Nanobody mutations against a plasmid stabilization protein

The nanobody covered a largely helical surface of a plasmid stabilization protein from the Rhizobium/Agrobacterium group, where acidic side chains lay among hydrophobic ones, with a few strand and loop residues alongside.

Target sequence: MERLPVEYRPEAVDDIEQLFSYILETSFDAVTAARFIDRVFERCEKIGDAPFGGVSRDDLGPGIRSVPFERKAVILYAVRDRTVWITNIFSGRRDYATLLRQTPTDE

Starting nanobody: QLQLVESGGGLVQAGGSMRLSCAASGTDDFLTWGWHRQAPGKQRELVAKILFGIKAYDDSVKGRFTISRDNTKNTVYLQMNSLKVEDTAVYYCAARSADDVNGIYWGQGTQVTVSS

In silico complex, binder last:
């Protein structure tokens, strides 16, 4: 199976930026935070090698898929026009709560 | 005081090209750079963002605009091709410091006008 190109939504870049900031604040080490971003990037790029290997998450949006990342995080993406679109990167502590808030369940 | 200064704006015909530049005064390290725009009567919107080598674009400009950075000059660029009248706006440069997670800096903006 041929690799698909991987592109990033602005929301995914925002999520990566927030993760960088969180790690920098808690580790006090910019090298550790930068290495984490490298690992996020590497994992996202590997989705292009197996675009349909992720778990379907149509509950989060049409065509959304997920793959786990480092026990605590989930990468969300969609395949459209033969391209992998990285939409979000959520962690279990913070981003599952954000994910639930995106669902209209007030009332 | 750190300042972001945009340049390169002006008047251009539809279908034309233009390159915007944004240079930071000083030697700060920036984590994220971005371009935003605001048309008259509309809210400011993201155009493009770059974090390390990771680039993202608003759907309205994908394939036409390219963001890039030159770390040796503390400068970010926006190459705008195939310009449309709806691209007319004030374009703002933004940057977030690597050392101050609350520190988002904005330029004063440069006008881009696309005539048909």
């Amino acid at each position: 199976m041929e690799r698909l190109p991987v592109e990033y939504r602005p929301e995914a870049v925002d999520d990566i930026e927030q993760l960088f900031s969180y790690i920098l604040e808690t580790s006090f080490d910019a090298v550790t935070a930068a290495r984490f971003i490298d690992r996020v990037f590497e994992r996202c790029e590997k989705i292009g090698d197996a675009p349909f290997g992720g778990v379907s998450r149509d509950d989060l949006g049409p065509g959304i898929r997920s793959v786990p990342f480092e026990r605590k995080a989930v990468i969300l993406y969609a395949v459209r026009d033969r391209t992998v679109w990285i939409t979000n990167i959520f962690s279990g502590r913070r981003d599952y709560a954000t994910l639930l808030r995106q669902t209209p369940t007030d009332e | 005081q750190l300042q972001l200064v945009e340049s390169g704006g002006g008047l251009v015909q539809a279908g034309g090209s233009m390159r915007l530049s944004c240079a930071a005064s000083g030697t700060d390290d920036f984590l994220t750079w971005g371009w935003h725009r605001q048309a008259p009567g509309k809210q400011r919107e993201l155009v493009a963002k770059i974090l390390f080598g990771i680039k993202a674009y608003d759907d309205s400009v994908k394939g036409r605009f390219t963001i890039s950075r030159d770390n040796t000059k503390n400068t970010v660029y926006l190459q705008m091709n195939s310009l449309k009248v709806e691209d007319t706006a004030v374009y703002y440069c933004a940057a977030r410091s690597a050392d101050d997670v609350n520190g988002i800096y904005w330029g004063q903006g440069t006008q881009v006008t696309v005539s048909s």

All structures and binding outcomes here came from computation, not experiment. Residues were numbered sequentially along each chain, not by an antibody scheme. Each candidate was made from the current lead, initially the starting nanobody, and compared with it.

1. T32S shortened a CDR1 residue hydrogen-bonded to target E17, and I54V trimmed a CDR2 residue lying against target Y8 and F41. The pair was predicted to be harmless, ranking about level, and was not kept. The hydrogen bond and both aromatic contacts survived, which may explain the tolerance.

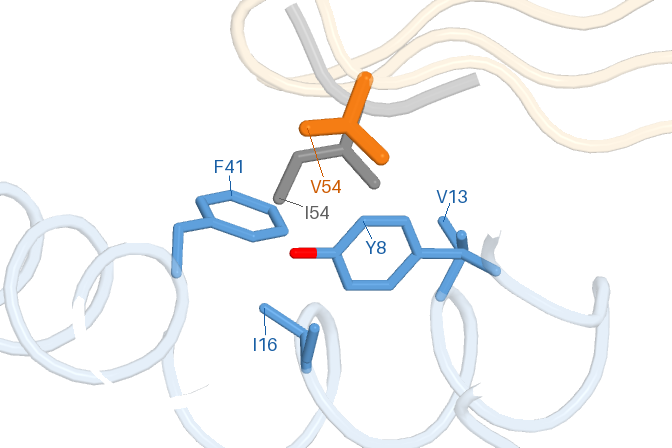
I54V near target Y8, I16 and F41, with the old side chain gray, the new one orange and target residues blue. These views use one predicted model apiece and draw its polar contacts as dashes; the text counts only contacts that most of the models share.

2. R96K exchanged one positive side chain for another in CDR3, where arginine formed a salt bridge with target E17. The candidate ranked higher and became the current lead. Lysine made the same contacts, so they did not explain the gain.

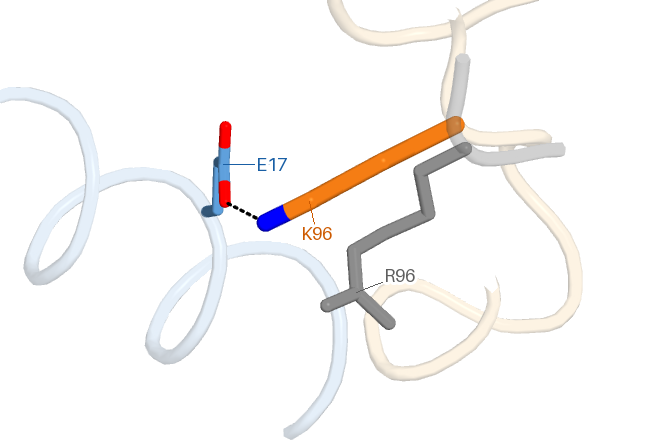
R96K beside target E17.

3. K49R replaced a CDR2 lysine that rested against target V13 and paired with target D14. The predicted effect was strongly negative. Arginine bridged both target D14 and E17 but left V13, suggesting that lysine's fit mattered more than another charge pair.

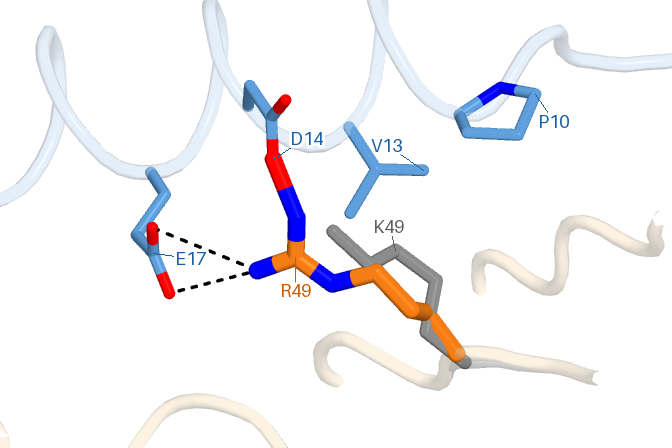
K49R with target P10, V13, D14 and E17.

4. F52R removed a CDR2 ring touching target F20, A34 and I37, while V101I enlarged a CDR3 residue touching target S21. The pair was predicted to be helpful and was carried forward. Arginine retained target I37 and formed a salt bridge with D38; isoleucine additionally reached target E17 and Q18. Either gain could have been responsible.

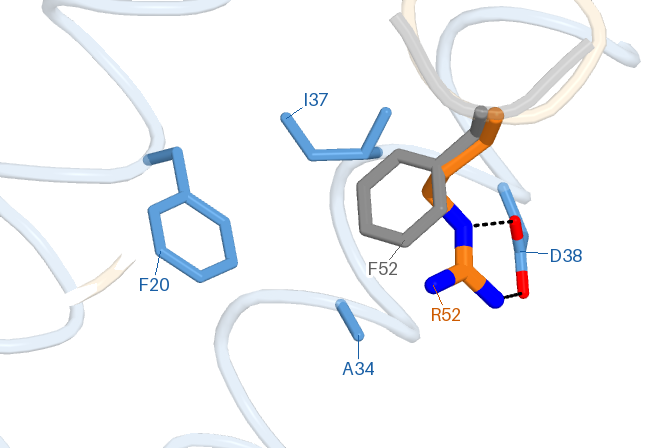
F52R with target F20, A34, I37 and D38.

5. L51D replaced a CDR2 leucine nestled among target V13, I16, E17 and I37, and R52K altered the partner of target D38. The candidate ranked far lower. No reliable bound arrangement emerged; placing an acid among hydrophobic residues and beside target E17 was a plausible cause, though not tested alone.

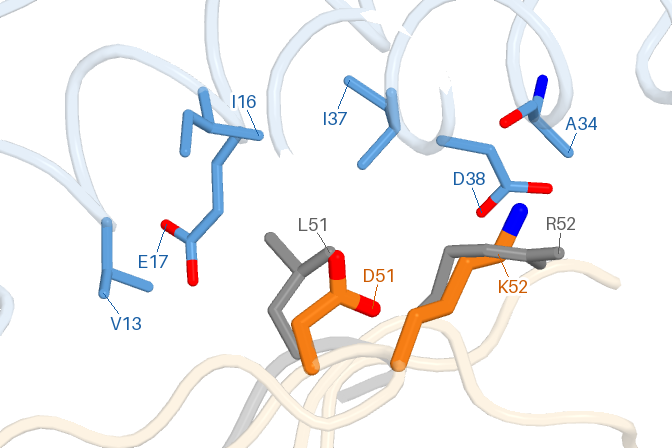
L51D and R52K laid onto the earlier design's pose, near target V13, E17, I37 and D38.

6. G53F and K55Y put rings at CDR2 positions that only grazed target F41 and Y8, respectively. They were predicted to be very harmful. Neither ring found a firm contact, and binder K96 lost its salt bridge to target E17. The bulk, or the loss of glycine's flexibility, may have disturbed the loop.

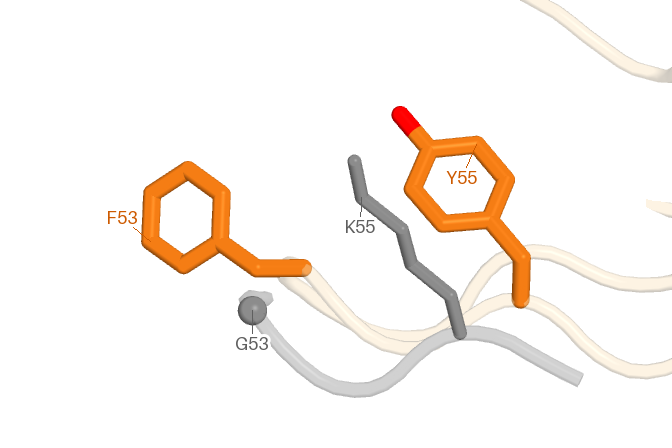
G53F and K55Y, with no target residue close enough to draw.

7. R52S shortened the arginine contacting target I37 and D38, and I101A cut back the residue spanning target E17, Q18 and S21. This candidate ranked lower. Serine had no stable partner, and alanine touched target S21 and E25. Salt bridges disappeared at binder positions 52 and 96, probably contributing.

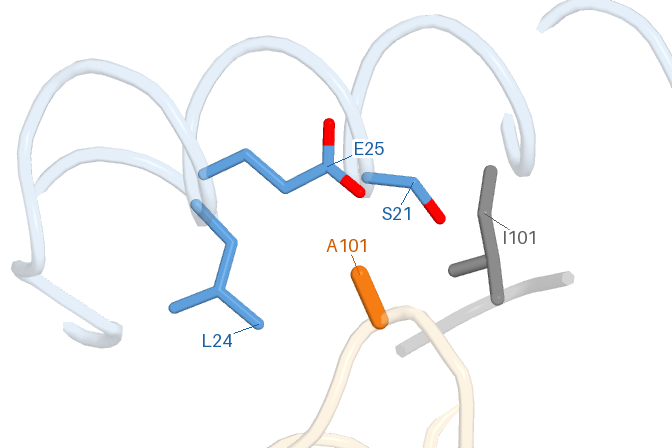
I101A near target S21, L24 and E25, with the old binder laid onto the new pose.

8. I54R changed the residue against target Y8 and F41, while D99M replaced a CDR3 aspartate skimming target L24. The predicted effect was positive, and both entered the current lead. Arginine kept the aromatic contacts and added a salt bridge to target E45, whereas methionine stayed peripheral. That suggested a role for the bridge, but neither mutation was isolated.

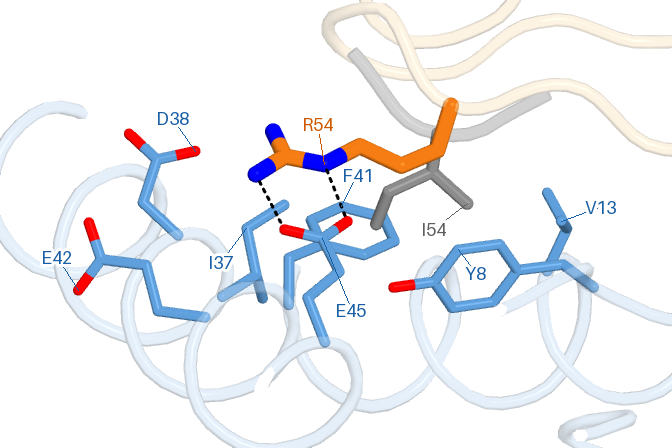
I54R with target Y8, F41 and E45.

9. R52G and R54V removed the arginines paired with target D38 and E45. The result ranked far lower. Glycine made no lasting contact, and valine met target Y8, I16 and F41. Hydrophobic contact alone apparently could not make up for both salt bridges.

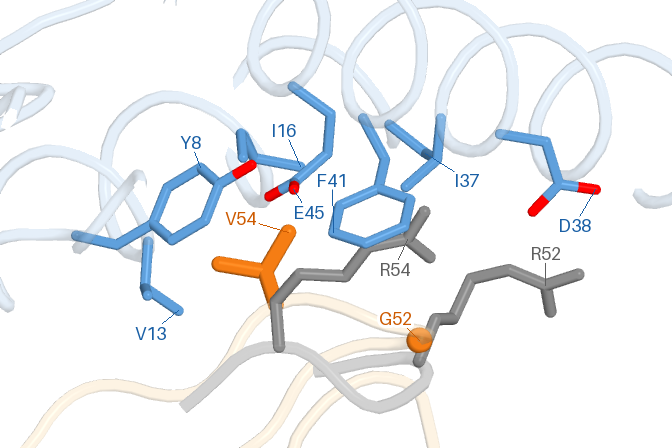
R52G and R54V with target Y8, D38, F41 and E45.

10. R52E reversed the charge of the residue contacting target I37 and D38. It was predicted to be harmful. Glutamate lay against target I37 and F41 but sat near the like-charged D38, so repulsion probably replaced attraction.

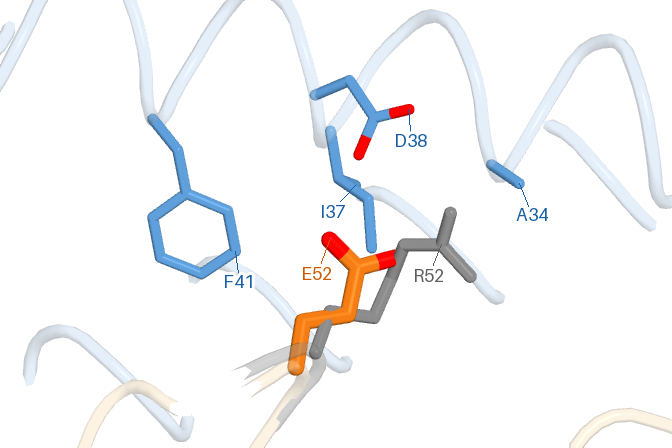
R52E among target A34, I37, D38 and F41.

11. R52Y replaced the partner of target D38, and A56G removed a CDR2 methyl group resting on target P10. The predicted effect was large and negative. Tyrosine touched target F20 instead, and glycine only brushed the surface. A new backbone hydrogen bond between binder Y57 and target Y8 apparently did not offset the lost bridge and packing.

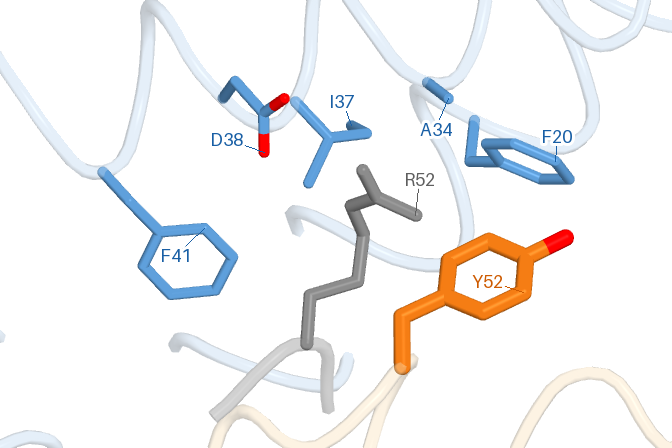
R52Y with target F20, I37 and D38.

12. K55I changed a residue at the fringe of target Y8, and I101E changed the one covering target E17, Q18 and S21. The pair ranked lower. Binder I55 remained marginal, while glutamate met target S21 and E25. Repulsion from the latter may have hurt, as may the loss of binder K96's salt bridge.

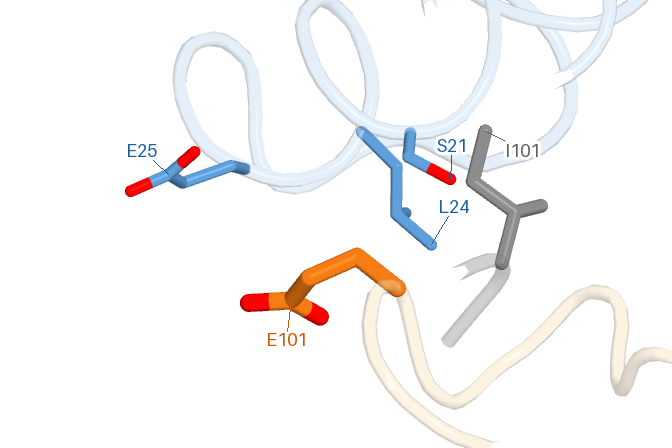
I101E near target S21, L24 and E25, with the old binder laid onto the new pose.

13. K49L replaced the lysine contacting target V13 and D14, and A98W enlarged a CDR3 residue against target F20. Together they were predicted to be very harmful. Leucine touched target P10 and V13, and tryptophan spread over target F20, A30 and A34. Losing the bridge to target D14 was a likely cost, though tryptophan's share was unknown.

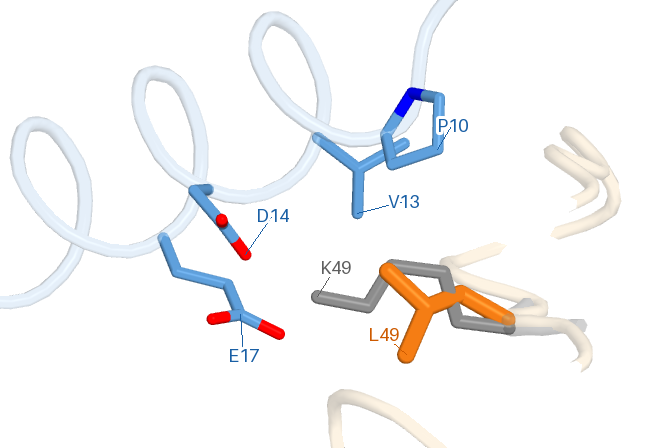
K49L with target P10, V13, D14 and E17.

14. L51F enlarged the leucine against target V13, E17 and F41, while Y57P replaced a CDR2 tyrosine skirting target Y8, R9 and P10. The predicted effect was negative. Phenylalanine added target I16 and I37, and proline stayed peripheral, but binder L31 left target F20 and binder K62 lost its bridge to target E7. Either mutation might have shifted the fit.

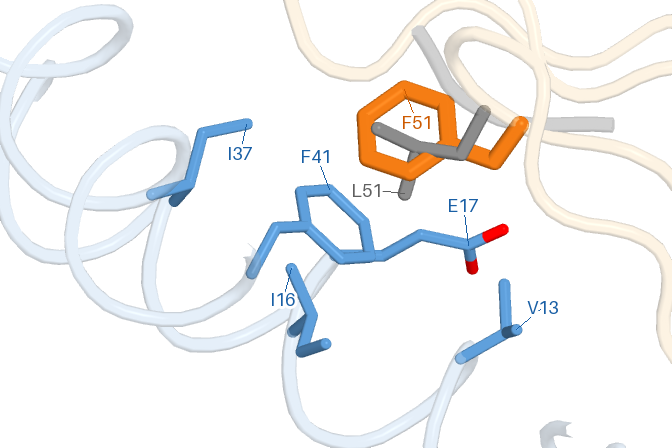
L51F among target V13, I16, E17, I37 and F41.

15. T32H replaced the threonine hydrogen-bonded to target E17, and K55L changed the lysine grazing target Y8. The candidate ranked lower. Leucine remained marginal, and histidine touched target E17 without the hydrogen bond, a plausible source of the decline.

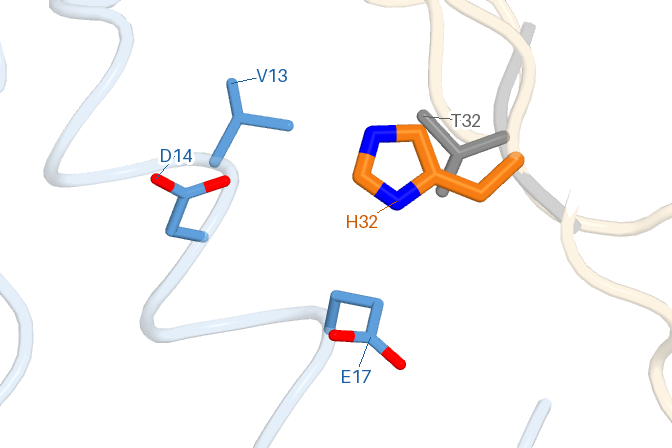
T32H beside target V13, D14 and E17.

16. K49S shortened the lysine at target V13 and D14, while L51F put a ring in place of the leucine at target V13, E17 and F41. The combination ranked far lower. It could not be placed reliably on the target, so its contacts were unknown, but the result matched the other replacements of binder K49.

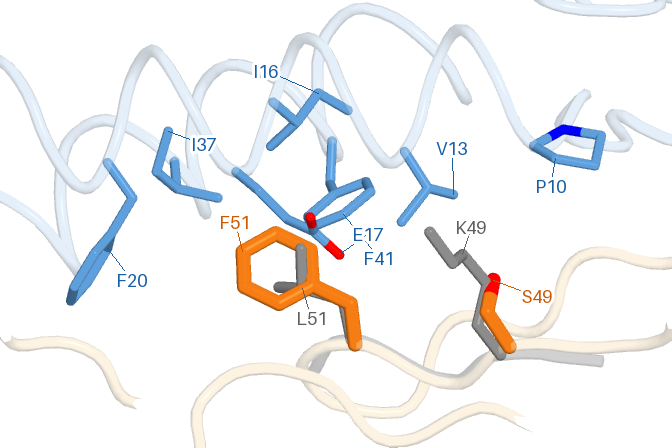
K49S and L51F with target P10, V13, E17 and F41.

17. R54W replaced the arginine at target Y8, F41 and E45, and K96R restored the original partner of target E17. The pair was predicted to be harmful. Tryptophan reached target Y8, I16, V40, F41, C44 and I89 but gave up the salt bridge; binder R96 kept only its charge pairing. Since lysine had already outranked arginine there, tryptophan's own effect was uncertain.

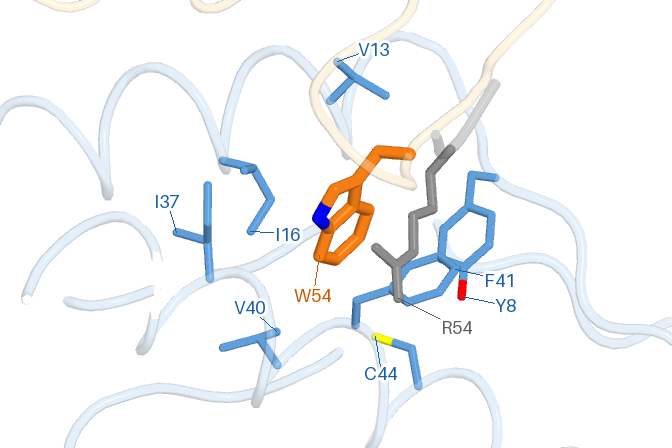
R54W with target Y8, I16, V40, F41 and C44.

18. R52N neutralized the residue at target I37 and D38, and Y57E replaced the tyrosine lightly touching target Y8, R9 and P10. The predicted effect was negative. Asparagine hydrogen-bonded to target D38 and met F41, while glutamate only grazed target P10. Salt bridges vanished at binder positions 52, 62 and 96, which probably contributed.

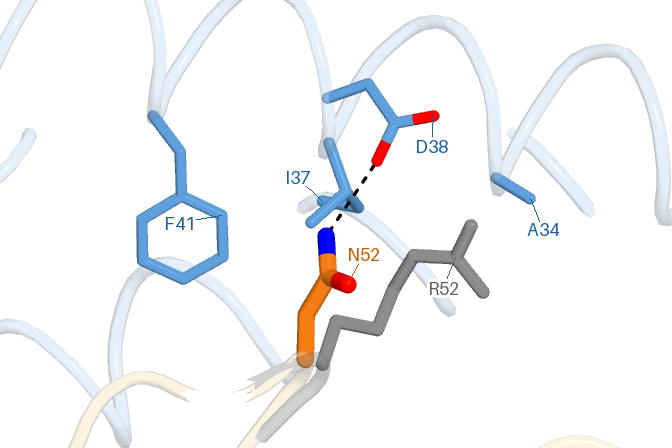
R52N with target A34, I37, D38 and F41.

The best design was candidate 8, carrying F52R, I54R, R96K, D99M and V101I. It ranked far higher than the start, and its interface was predicted with confidence.

Final sequence: QLQLVESGGGLVQAGGSMRLSCAASGTDDFLTWGWHRQAPGKQRELVAKILRGRKAYDDSVKGRFTISRDNTKNTVYLQMNSLKVEDTAVYYCAAKSAMDINGIYWGQGTQVTVSS

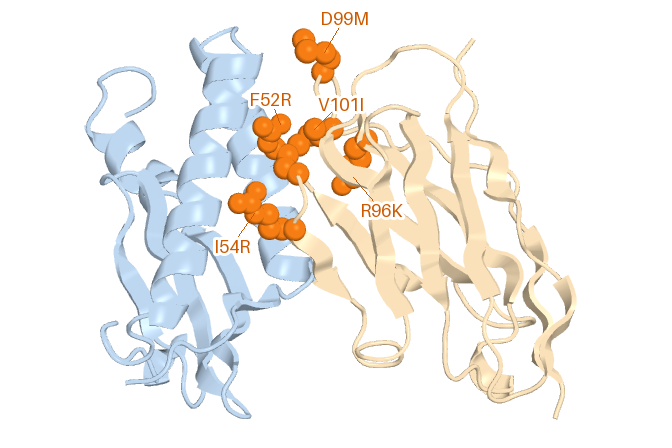
The final complex, with the target pale blue, the binder pale orange and side chains that differ from the start as orange spheres.

The predictions favored long, positive side chains that lay against the target while reaching its acids: binder K49 with target V13 and D14, binder R52 with target I37 and D38, and binder R54 with target Y8, F41 and E45. At target E17, they favored lysine at binder position 96 and a small hydroxyl-bearing residue at 32. Binder L31, L46, L51, A56, A98 and I101 supplied hydrophobic contact, and framework D59 and K62 paired with target R9 and E7.

On the binder, the predictions disfavored replacing K49, even with arginine, and placing an acid at 52. Less certainly, because the mutations came in pairs, they disfavored acids at 51 and 101, uncharged residues at 52, and new aromatic rings in CDR2, even rings that touched more of the target.